The target is a TIGR03792 family protein from an unclassified Synechococcus. Its binding site spans a helical surface, neighbouring strands and nearby loops, and the binder is an antibody Fv.

Target sequence: MSDQPIAIEHLCFRVPPGGQRAFVLQDEQVWGPALHQQPGFLGKEVWLDAEDPELVHLIIRWASHAAWKAFPSEQAEALDRQMRPFYVRLEQAREYQLWQPDLLGEGQA

Starting Fv: VH: QVQLVQSGAEVKKPGASVKVSCKAFGYTLFLIKIHWVRQAPGQGLEWVGWIFIDIGRTNYAQKFQGRVTMTRDTSISTAYMELSRLRSDDTAVYYCARSYVSTFNAYIWGQGTMVTVSS VL: DIQMTQSPSSVSASVGDRVTIACRASESIYGSVNWYQQRPGKAPQLLIYATDNLRSGVPSRFSGSGSGTDFTLTINSLQPEDFATYYCQQGYRTPLTFGGGTKLEIK

Structure prediction before any mutation:
């Protein structure tokens, strides 16, 4: 936990035409409380795709890979069931490590 | 209640291929990975790989690269694992198991499919 | 690849005993250890995820602990239904890997 770099979760959903706002609001209502209570959750950004208006990107920062993977799968699936009417499909899911200079302390916020 | 139901036992000769199916009941397959894990008689568990159902992207253990293909048909909620050029040491029970897209803990397992490779 | 070394390979115990099973990873896995129970003839079942989180419905006599590379599963008051094989599994990086298993037998 303490020695692992910040992990980035990237999900890209296709939503129904014109449904971007509805998706974002539902995401905050459904996932917001659960994520804010999860140890190691650092924040979430929502990016609306500049070239394809049907794509919504969720960028989620985690204190560590382990903190992210500790989210209970059964709970996550239950939350996703509440999201499904608001998206057509998942287009991408990727994982990243945030580049952090371990020796400088700047990535230790 | 979600269940994974696998196809029945297979007996194959060396050199053949086998395709095992894993059908989800009680819920559609969204935001999940289906893992394939095998267990030779009297032995431990060995991860074969996973398929990310929504995208079709796969990740195979190096040992199986070139011999395994994992696919899915989301219209019938079914994942498949095909293993080619079978050898006697591929004799095992093959399990499918479900995890959420962002986790690597498999909390729902199929009943297993016995694949026997004998000449 | 991350190797998971599990010990002991088998243990004989009586109902009521406390049993501890160890699992060591070949490199730090930051608590990304899952534990599975497999009864004879059955599929494995998840008991504990991310070191010490009990899956819903798992009895409180099961517990997990550890950090870095060293992890344990403990059963504090062994019951007849606990006679099974137990596997640890690292969930940190693909390829996912399992320990060799610990067969728990009745004395």
């Amino acid at each position: 936990m303490s020695d692992q770099p910040i992990a980035i979760e990237h999900l890209c959903f296709r939503v129904p035409p014109g449904g971007q706002r509805a998706f974002v609001l539902q995401d905050e209502q459904v996932w917001g409380p659960a994520l804010h209570q999860q140890p190691g959750f650092l924040g979430k950004e929502v990016w609306l795709d500049a070239e394809d208006p049907e794509l919504v990107h969720l960028i989620i920062r985690w204190a560590s890979h382990a903190a992210w993977k500790a989210f209970p799968s059964e709970q996550a699936e239950a939350l996703d069931r509440q999201m499904r009417p608001f998206y057509v499909r998942l287009e991408q899911a990727r994982e990243y490590q945030l580049w952090q200079p371990d020796l400088l302390g700047e990535g230790q916020a | 209640q979600v269940q994974l139901v696998q196809s029945g036992a297979e007996v194959k000769k060396p050199g053949a291929s086998v395709k095992v199916s894993c059908k989800a009941f009680g819920y559609t397959l969204f935001l999940i990975k289906i893992h394939w894990v095998r267990q030779a008689p009297g032995q431990g568990l060995e991860w074969v790989g996973w398929i990310f159902i929504d995208i079709g992207r796969t990740n195979y253990a190096q040992k199986f690269q070139g011999r395994v293909t994992m696919t899915r048909d989301t219209s019938i909620s079914t994942a498949y694992m095909e293993l080619s050029r079978l050898r006697s040491d591929d004799t095992a029970v093959y399990y499918c198991a479900r995890s959420y897209v962002s986790t690597f803990n498999a909390y729902i397992w199929g009943q297993g499919t016995m694949v026997t490779v004998s000449s | 690849d991350i190797q998971m070394t599990q010990s002991p390979s088998s243990v004989s115990a009586s109902v009521g005993d406390r049993v501890t099973i160890a699992c060591r990873a070949s490199e730090s896995i930051y608590g990304s250890v899952n534990w599975y129970q497999q009864r004879p003839g059955k599929a494995p079942q998840l008991l504990i995820y991310a070191t010490d989180n009990l899956r819903s419905g798992v009895p409180s006599r099961f517990s997990g602990s550890g950090s870095g590379t060293d992890f344990t599963l403990t059963i504090n008051s062994l019951q007849p239904e606990d006679f099974a094989t137990y596997y640890c599994q690292q969930g940190y990086r693909t390829p996912l890997t399992f320990g060799g298993g610990t067969k728990l037998e009745i004395k």

The helical side of the site runs mainly from His65 to Arg84, and the strands contribute Glu9, Phe13 and much of the stretch from Leu90 to Gln97. Target residues have no prefix, while H: and L: mark the antibody's heavy and light chains, each numbered sequentially. All structures and effects described here come from computation, and none has been measured. Each design adds a mutation to the working design, the best variant up to that point.

## Design 1: H:Tyr107

This design puts lysine in place of H:Tyr107, a CDR-H3 residue that lies against Ser73, Glu74 and Glu77 and hydrogen-bonds to Glu77. It is predicted to bind more weakly, and the starting Fv remains the working design. The lysine cannot be placed reliably, so its contacts are unknown. A flexible cation may be a poor substitute for a ring here, despite the acidic neighbours.

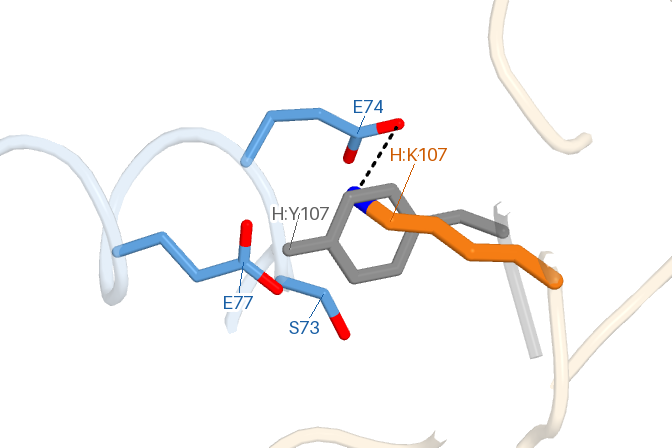
Lysine (orange) in place of H:Tyr107 (gray), with target Ser73, Glu74 and Glu77 (blue). Throughout, dashed lines are the polar contacts of just the one model drawn; only those that persist from model to model count as bonds in the text.

## Design 2: H:Phe104

Glycine goes in place of H:Phe104, which rests against Lys69 from CDR-H3. The modelled interaction gets much stronger, and the mutation enters the working design. The glycine makes no lasting target contact. Elsewhere, H:Tyr100 trades contact with Ser73 for Asp80, L:Tyr92 gains a hydrogen bond to Gln97, and H:Thr28 loses its bond to Arg84. Less bulk or greater backbone freedom may let the loop settle better against the target.

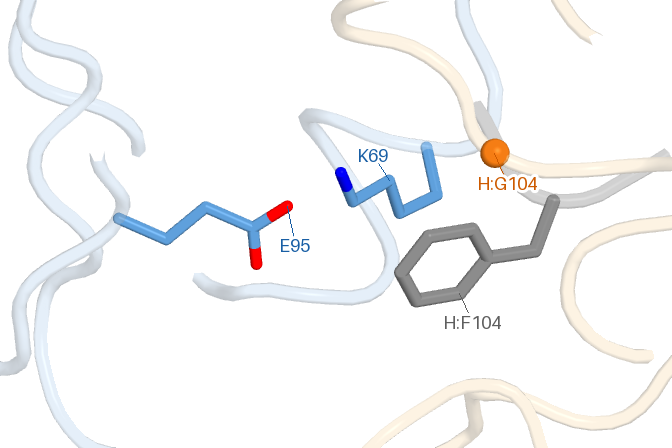
Glycine in place of H:Phe104, with target Lys69 and Glu95.

## Design 3: H:Ile55

Arginine in place of H:Ile55 changes a CDR-H2 residue that contacts Glu91 and Gln92. The variant is expected to be a weaker binder and is set aside. The arginine forms a salt bridge with Glu91 but sits near the like charge of Arg89. H:Arg57 also loses its hydrogen bonds to Gln92 and the Ala93 backbone, and H:Phe52 loses contact with Ala93. These costs probably outweigh the new ion pair.

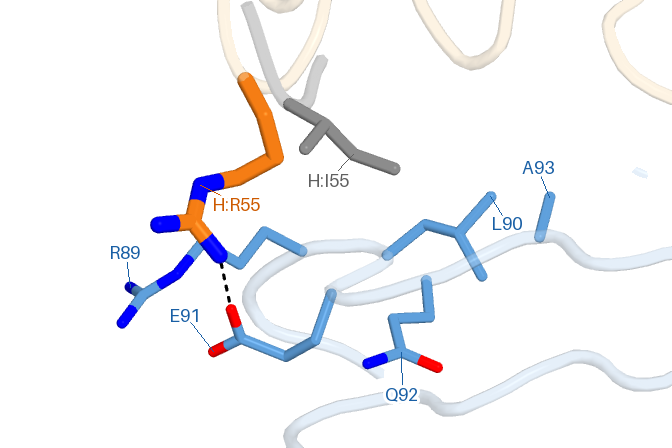
Arginine in place of H:Ile55, with target residues Arg89 to Ala93.

## Design 4: H:Phe30

Here glutamate stands in place of H:Phe30, whose ring in CDR-H1 lies against Arg84. The mutation is predicted to destabilize the complex and is not kept. Glutamate still contacts Arg84 and adds a salt bridge to it, but H:Tyr100 loses contact with Asp80, and H:Thr103 with Phe71. An aromatic face may suit this arginine better than a carboxylate, which is costly to strip of water.

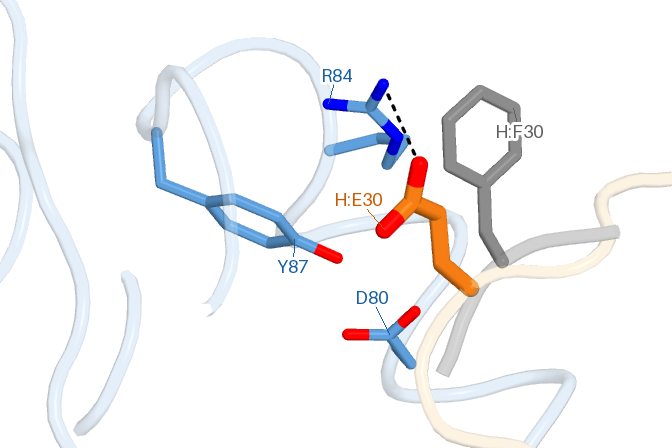
Glutamate in place of H:Phe30, with target Asp80, Arg84 and Tyr87.

## Design 5: H:Thr103

The mutation is arginine in place of H:Thr103, a CDR-H3 residue that touches Phe71 and Ser73 and hydrogen-bonds to the serine. The modelled interaction gets weaker, so threonine stays. Arginine reaches Lys69 and Phe71 and bonds to the Phe71 backbone, but the Ser73 bond disappears, as does that between L:Tyr92 and Gln97. A short hydroxyl side chain seems better matched to this spot.

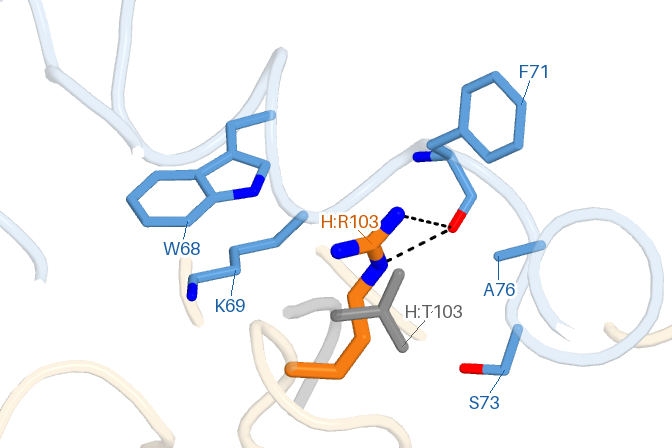
Arginine in place of H:Thr103, with target Lys69, Phe71 and Ser73.

## Design 6: L:Tyr92

Alanine in place of L:Tyr92 shortens a CDR-L3 side chain that leans on His65 and hydrogen-bonds to Gln97. This design is predicted to bind more weakly and is dropped. Alanine only grazes His65 and has no hydroxyl to offer Gln97. The contacts of H:Tyr100 with Asp80 and H:Thr103 with Phe71 also lapse, suggesting that the tyrosine helps position the wider interface.

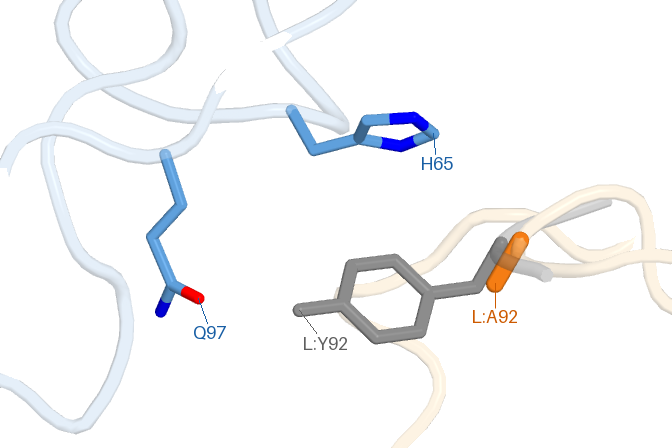
Alanine in place of L:Tyr92, with target His65 and Gln97.

## Design 7: H:Phe30

This design has tryptophan in place of H:Phe30, the aromatic partner of Arg84. Predicted binding is about the same, and phenylalanine is retained. The larger ring also lies against Arg84, with no contacts changed elsewhere. Taken with the glutamate variant, this suggests that an aromatic surface matters more here than its size.

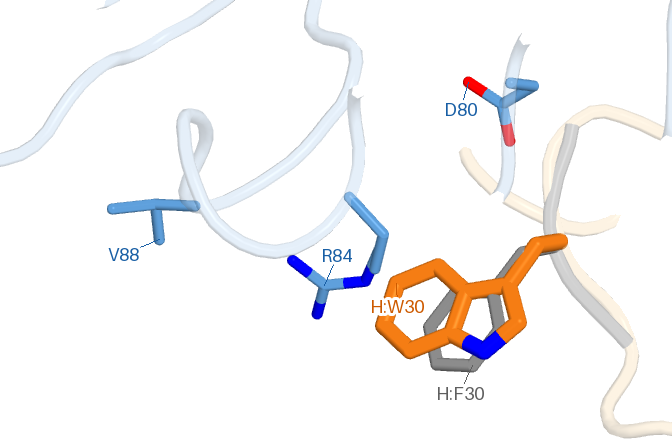
Tryptophan in place of H:Phe30, with target Asp80, Arg84 and Val88.

## Design 8: L:Gly91

Isoleucine goes in place of L:Gly91, a CDR-L3 residue in marginal contact with His65. The mutation is predicted to stabilize the complex and joins the working design. The new side chain rests against Lys69, and H:Asn105 gains a hydrogen bond to that residue's backbone. Isoleucine probably fills spare room beside the lysine, whose long hydrocarbon stem can support nonpolar packing.

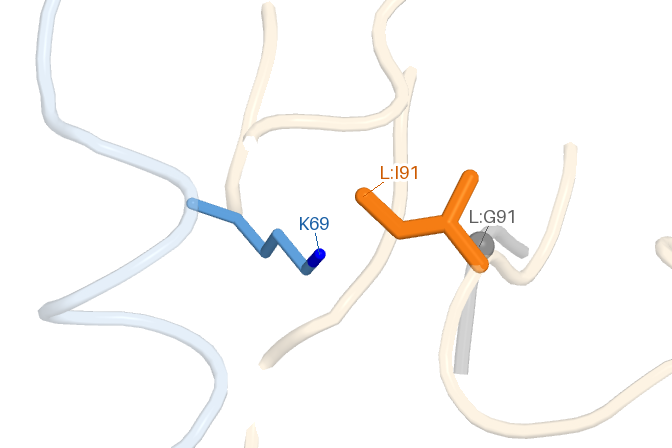
Isoleucine in place of L:Gly91, with target Lys69.

## Design 9: L:Ser32

Tyrosine in place of L:Ser32 enlarges a CDR-L1 residue that hydrogen-bonds to His65. The variant is expected to be a much weaker binder and is not pursued. The position of the tyrosine is too uncertain to assign contacts. One possibility is that the ring cannot fit where the small serine makes its bond.

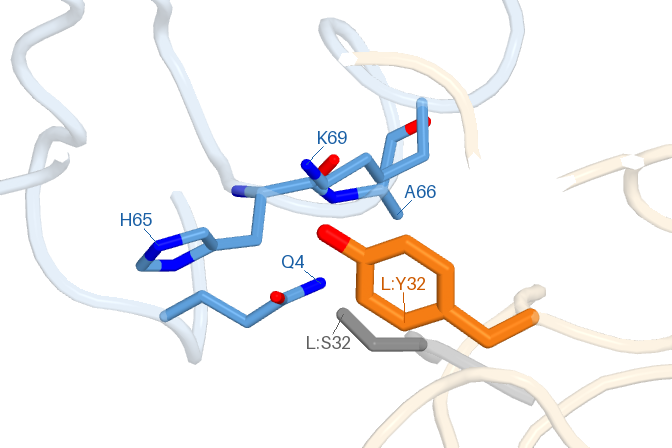
Tyrosine in place of L:Ser32, with target Gln4, His65, Ala66 and Lys69.

## Design 10: H:Ser102

This design carries lysine in place of H:Ser102. The CDR-H3 serine touches Trp68 and hydrogen-bonds to Glu9, with backbone hydrogen bonds to Trp68 and Lys69. The modelled interaction is about as strong as before, and serine stays. Lysine keeps the Trp68 bond, reaches Leu11 and Trp31, and forms a salt bridge with Asp80. H:Tyr100 also bonds to Asp80, and H:Thr103 gains packing against Ser73. These gains appear to balance the lost bonds to Glu9 and Lys69.

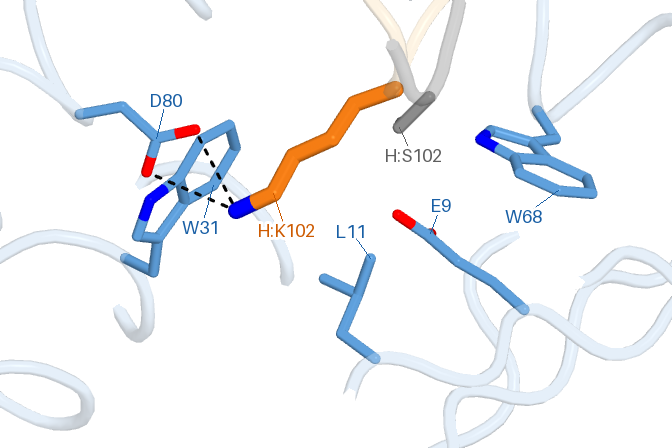
Lysine in place of H:Ser102, with target Glu9, Leu11, Trp31, Trp68 and Asp80.

## Design 11: H:Tyr107

Histidine is tried in place of H:Tyr107, which now contacts Ser73 and Glu74 and hydrogen-bonds to Glu77. Predicted stability is essentially unchanged, and the working design keeps tyrosine. Histidine only brushes these residues, while L:Tyr49 gains contact with Pro72. Given the earlier lysine result, a ring may matter more than the Glu77 bond, although the two mutations are made in different working designs.

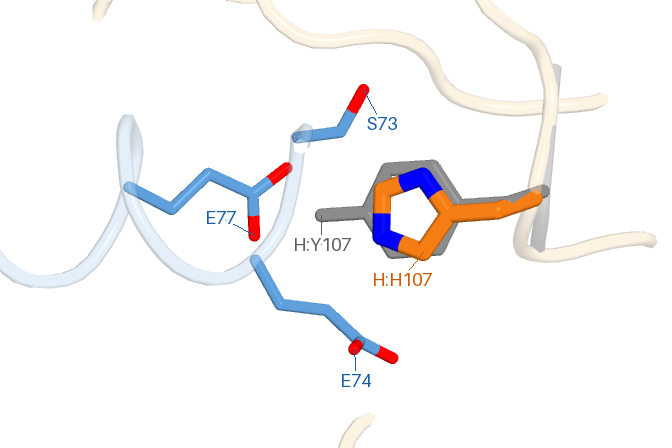
Histidine in place of H:Tyr107, with target Ser73, Glu74 and Glu77.

## Design 12: H:Phe52

The mutation is leucine in place of H:Phe52, a CDR-H2 residue lying against Ala93. This design is predicted to bind more tightly and becomes the working design. Leucine makes only glancing contact with Leu90 and Ala93, so the contacts do not explain the gain. The smaller side chain may ease crowding beside the strand.

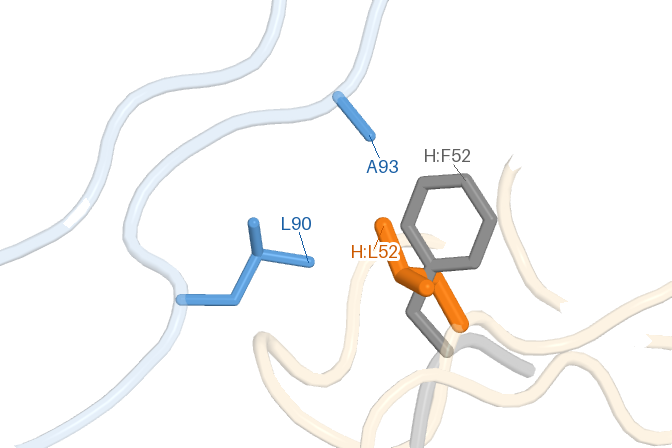
Leucine in place of H:Phe52, with target Leu90 and Ala93.

## Design 13: L:Arg55

Lysine goes in place of L:Arg55 in CDR-L2. The arginine pairs with Glu74 in the starting Fv but has no persistent target contact in the working design. The variant is expected to bind about equally well and is not adopted. Lysine just reaches Glu74, H:Tyr27 gains contact with Arg81, and H:Tyr100 loses contact with Asp80. Neither cation seems to contribute much at this stage.

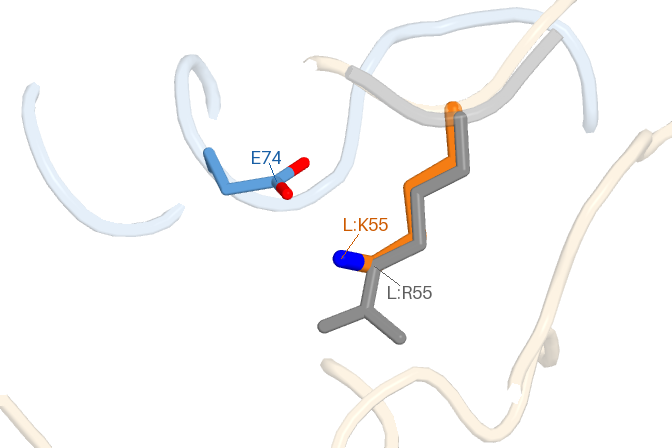
Lysine in place of L:Arg55, with target Glu74.

## Design 14: H:Tyr27

Tryptophan in place of H:Tyr27 alters a CDR-H1 residue that only skims Arg81. Modelled binding holds level, and tyrosine remains. The tryptophan finds no consistent partner on the target, which suggests a peripheral position where a larger ring adds little.

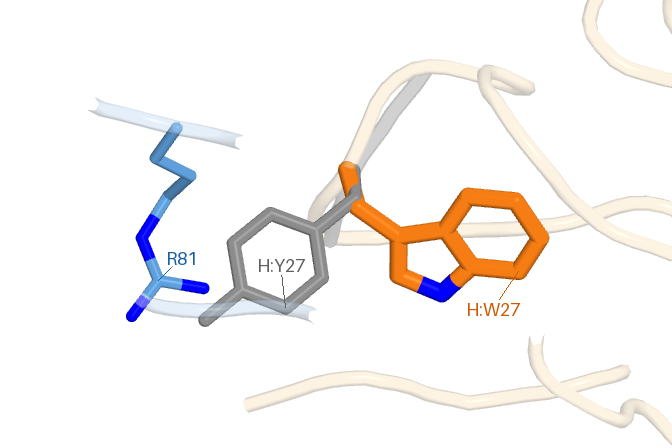
Tryptophan in place of H:Tyr27, with target Arg81.

## Design 15: H:Leu31

This design puts methionine in place of H:Leu31, a CDR-H1 residue nestled among Phe13, Asp80 and Leu90. The complex is predicted to be about as stable, so leucine is kept. Methionine contacts the same residues, and this largely nonpolar patch apparently accepts either side chain.

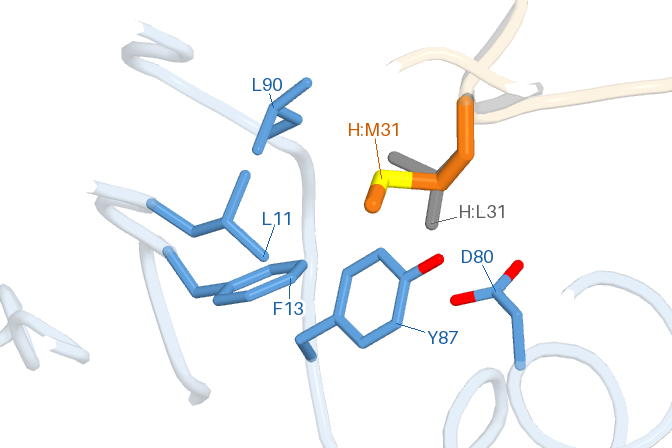
Methionine in place of H:Leu31, with target Phe13, Asp80 and Leu90.

## Overall outcome

Design 12 is the best of the series and is predicted to bind much more tightly than the starting Fv, with a confidently modelled interface. It combines glycine in place of H:Phe104, isoleucine in place of L:Gly91 and leucine in place of H:Phe52.

Its sequence: VH: QVQLVQSGAEVKKPGASVKVSCKAFGYTLFLIKIHWVRQAPGQGLEWVGWILIDIGRTNYAQKFQGRVTMTRDTSISTAYMELSRLRSDDTAVYYCARSYVSTGNAYIWGQGTMVTVSS VL: DIQMTQSPSSVSASVGDRVTIACRASESIYGSVNWYQQRPGKAPQLLIYATDNLRSGVPSRFSGSGSGTDFTLTINSLQPEDFATYYCQQIYRTPLTFGGGTKLEIK

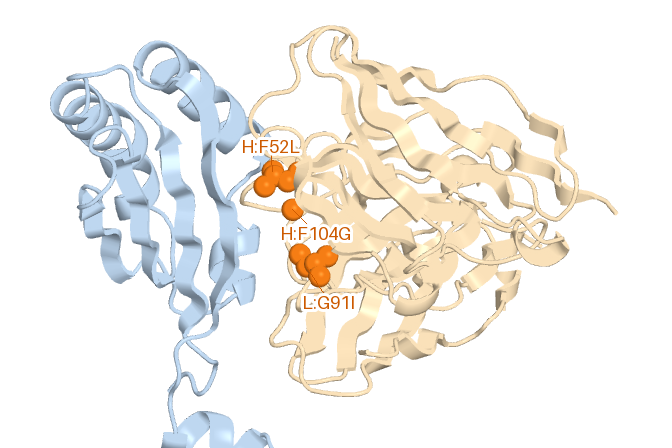
The whole final complex, with the target in pale blue, the binder in pale orange and the side chains that differ from the start as orange spheres.

On the helical side, the predictions favor a CDR-H3 with glycine at H:104, a short hydrogen-bonding residue at H:103 for Ser73, and a ring at H:107. Serine and lysine serve about equally at H:102. H:Arg98 and H:Tyr100 also engage the helix around Glu77, although no mutation tests them. In the light chain, the favored set is a branched nonpolar residue at L:91 against Lys69, tyrosine at L:92 for His65 and Gln97, and a small polar residue at L:32 for His65.

Across the rest of the site, the predictions favor an aromatic residue at H:30 against Arg84, leucine or methionine at H:31 against Phe13 and Leu90, and aliphatic residues at H:52 and H:55, alongside the hydrogen bonds from H:Arg57 to the strand. They argue most strongly against bulky rings at H:104 and L:32. They also discourage trading a fitted side chain for a complementary charge, since the new salt bridges from H:30, H:55 and H:102 all fail to improve predicted binding.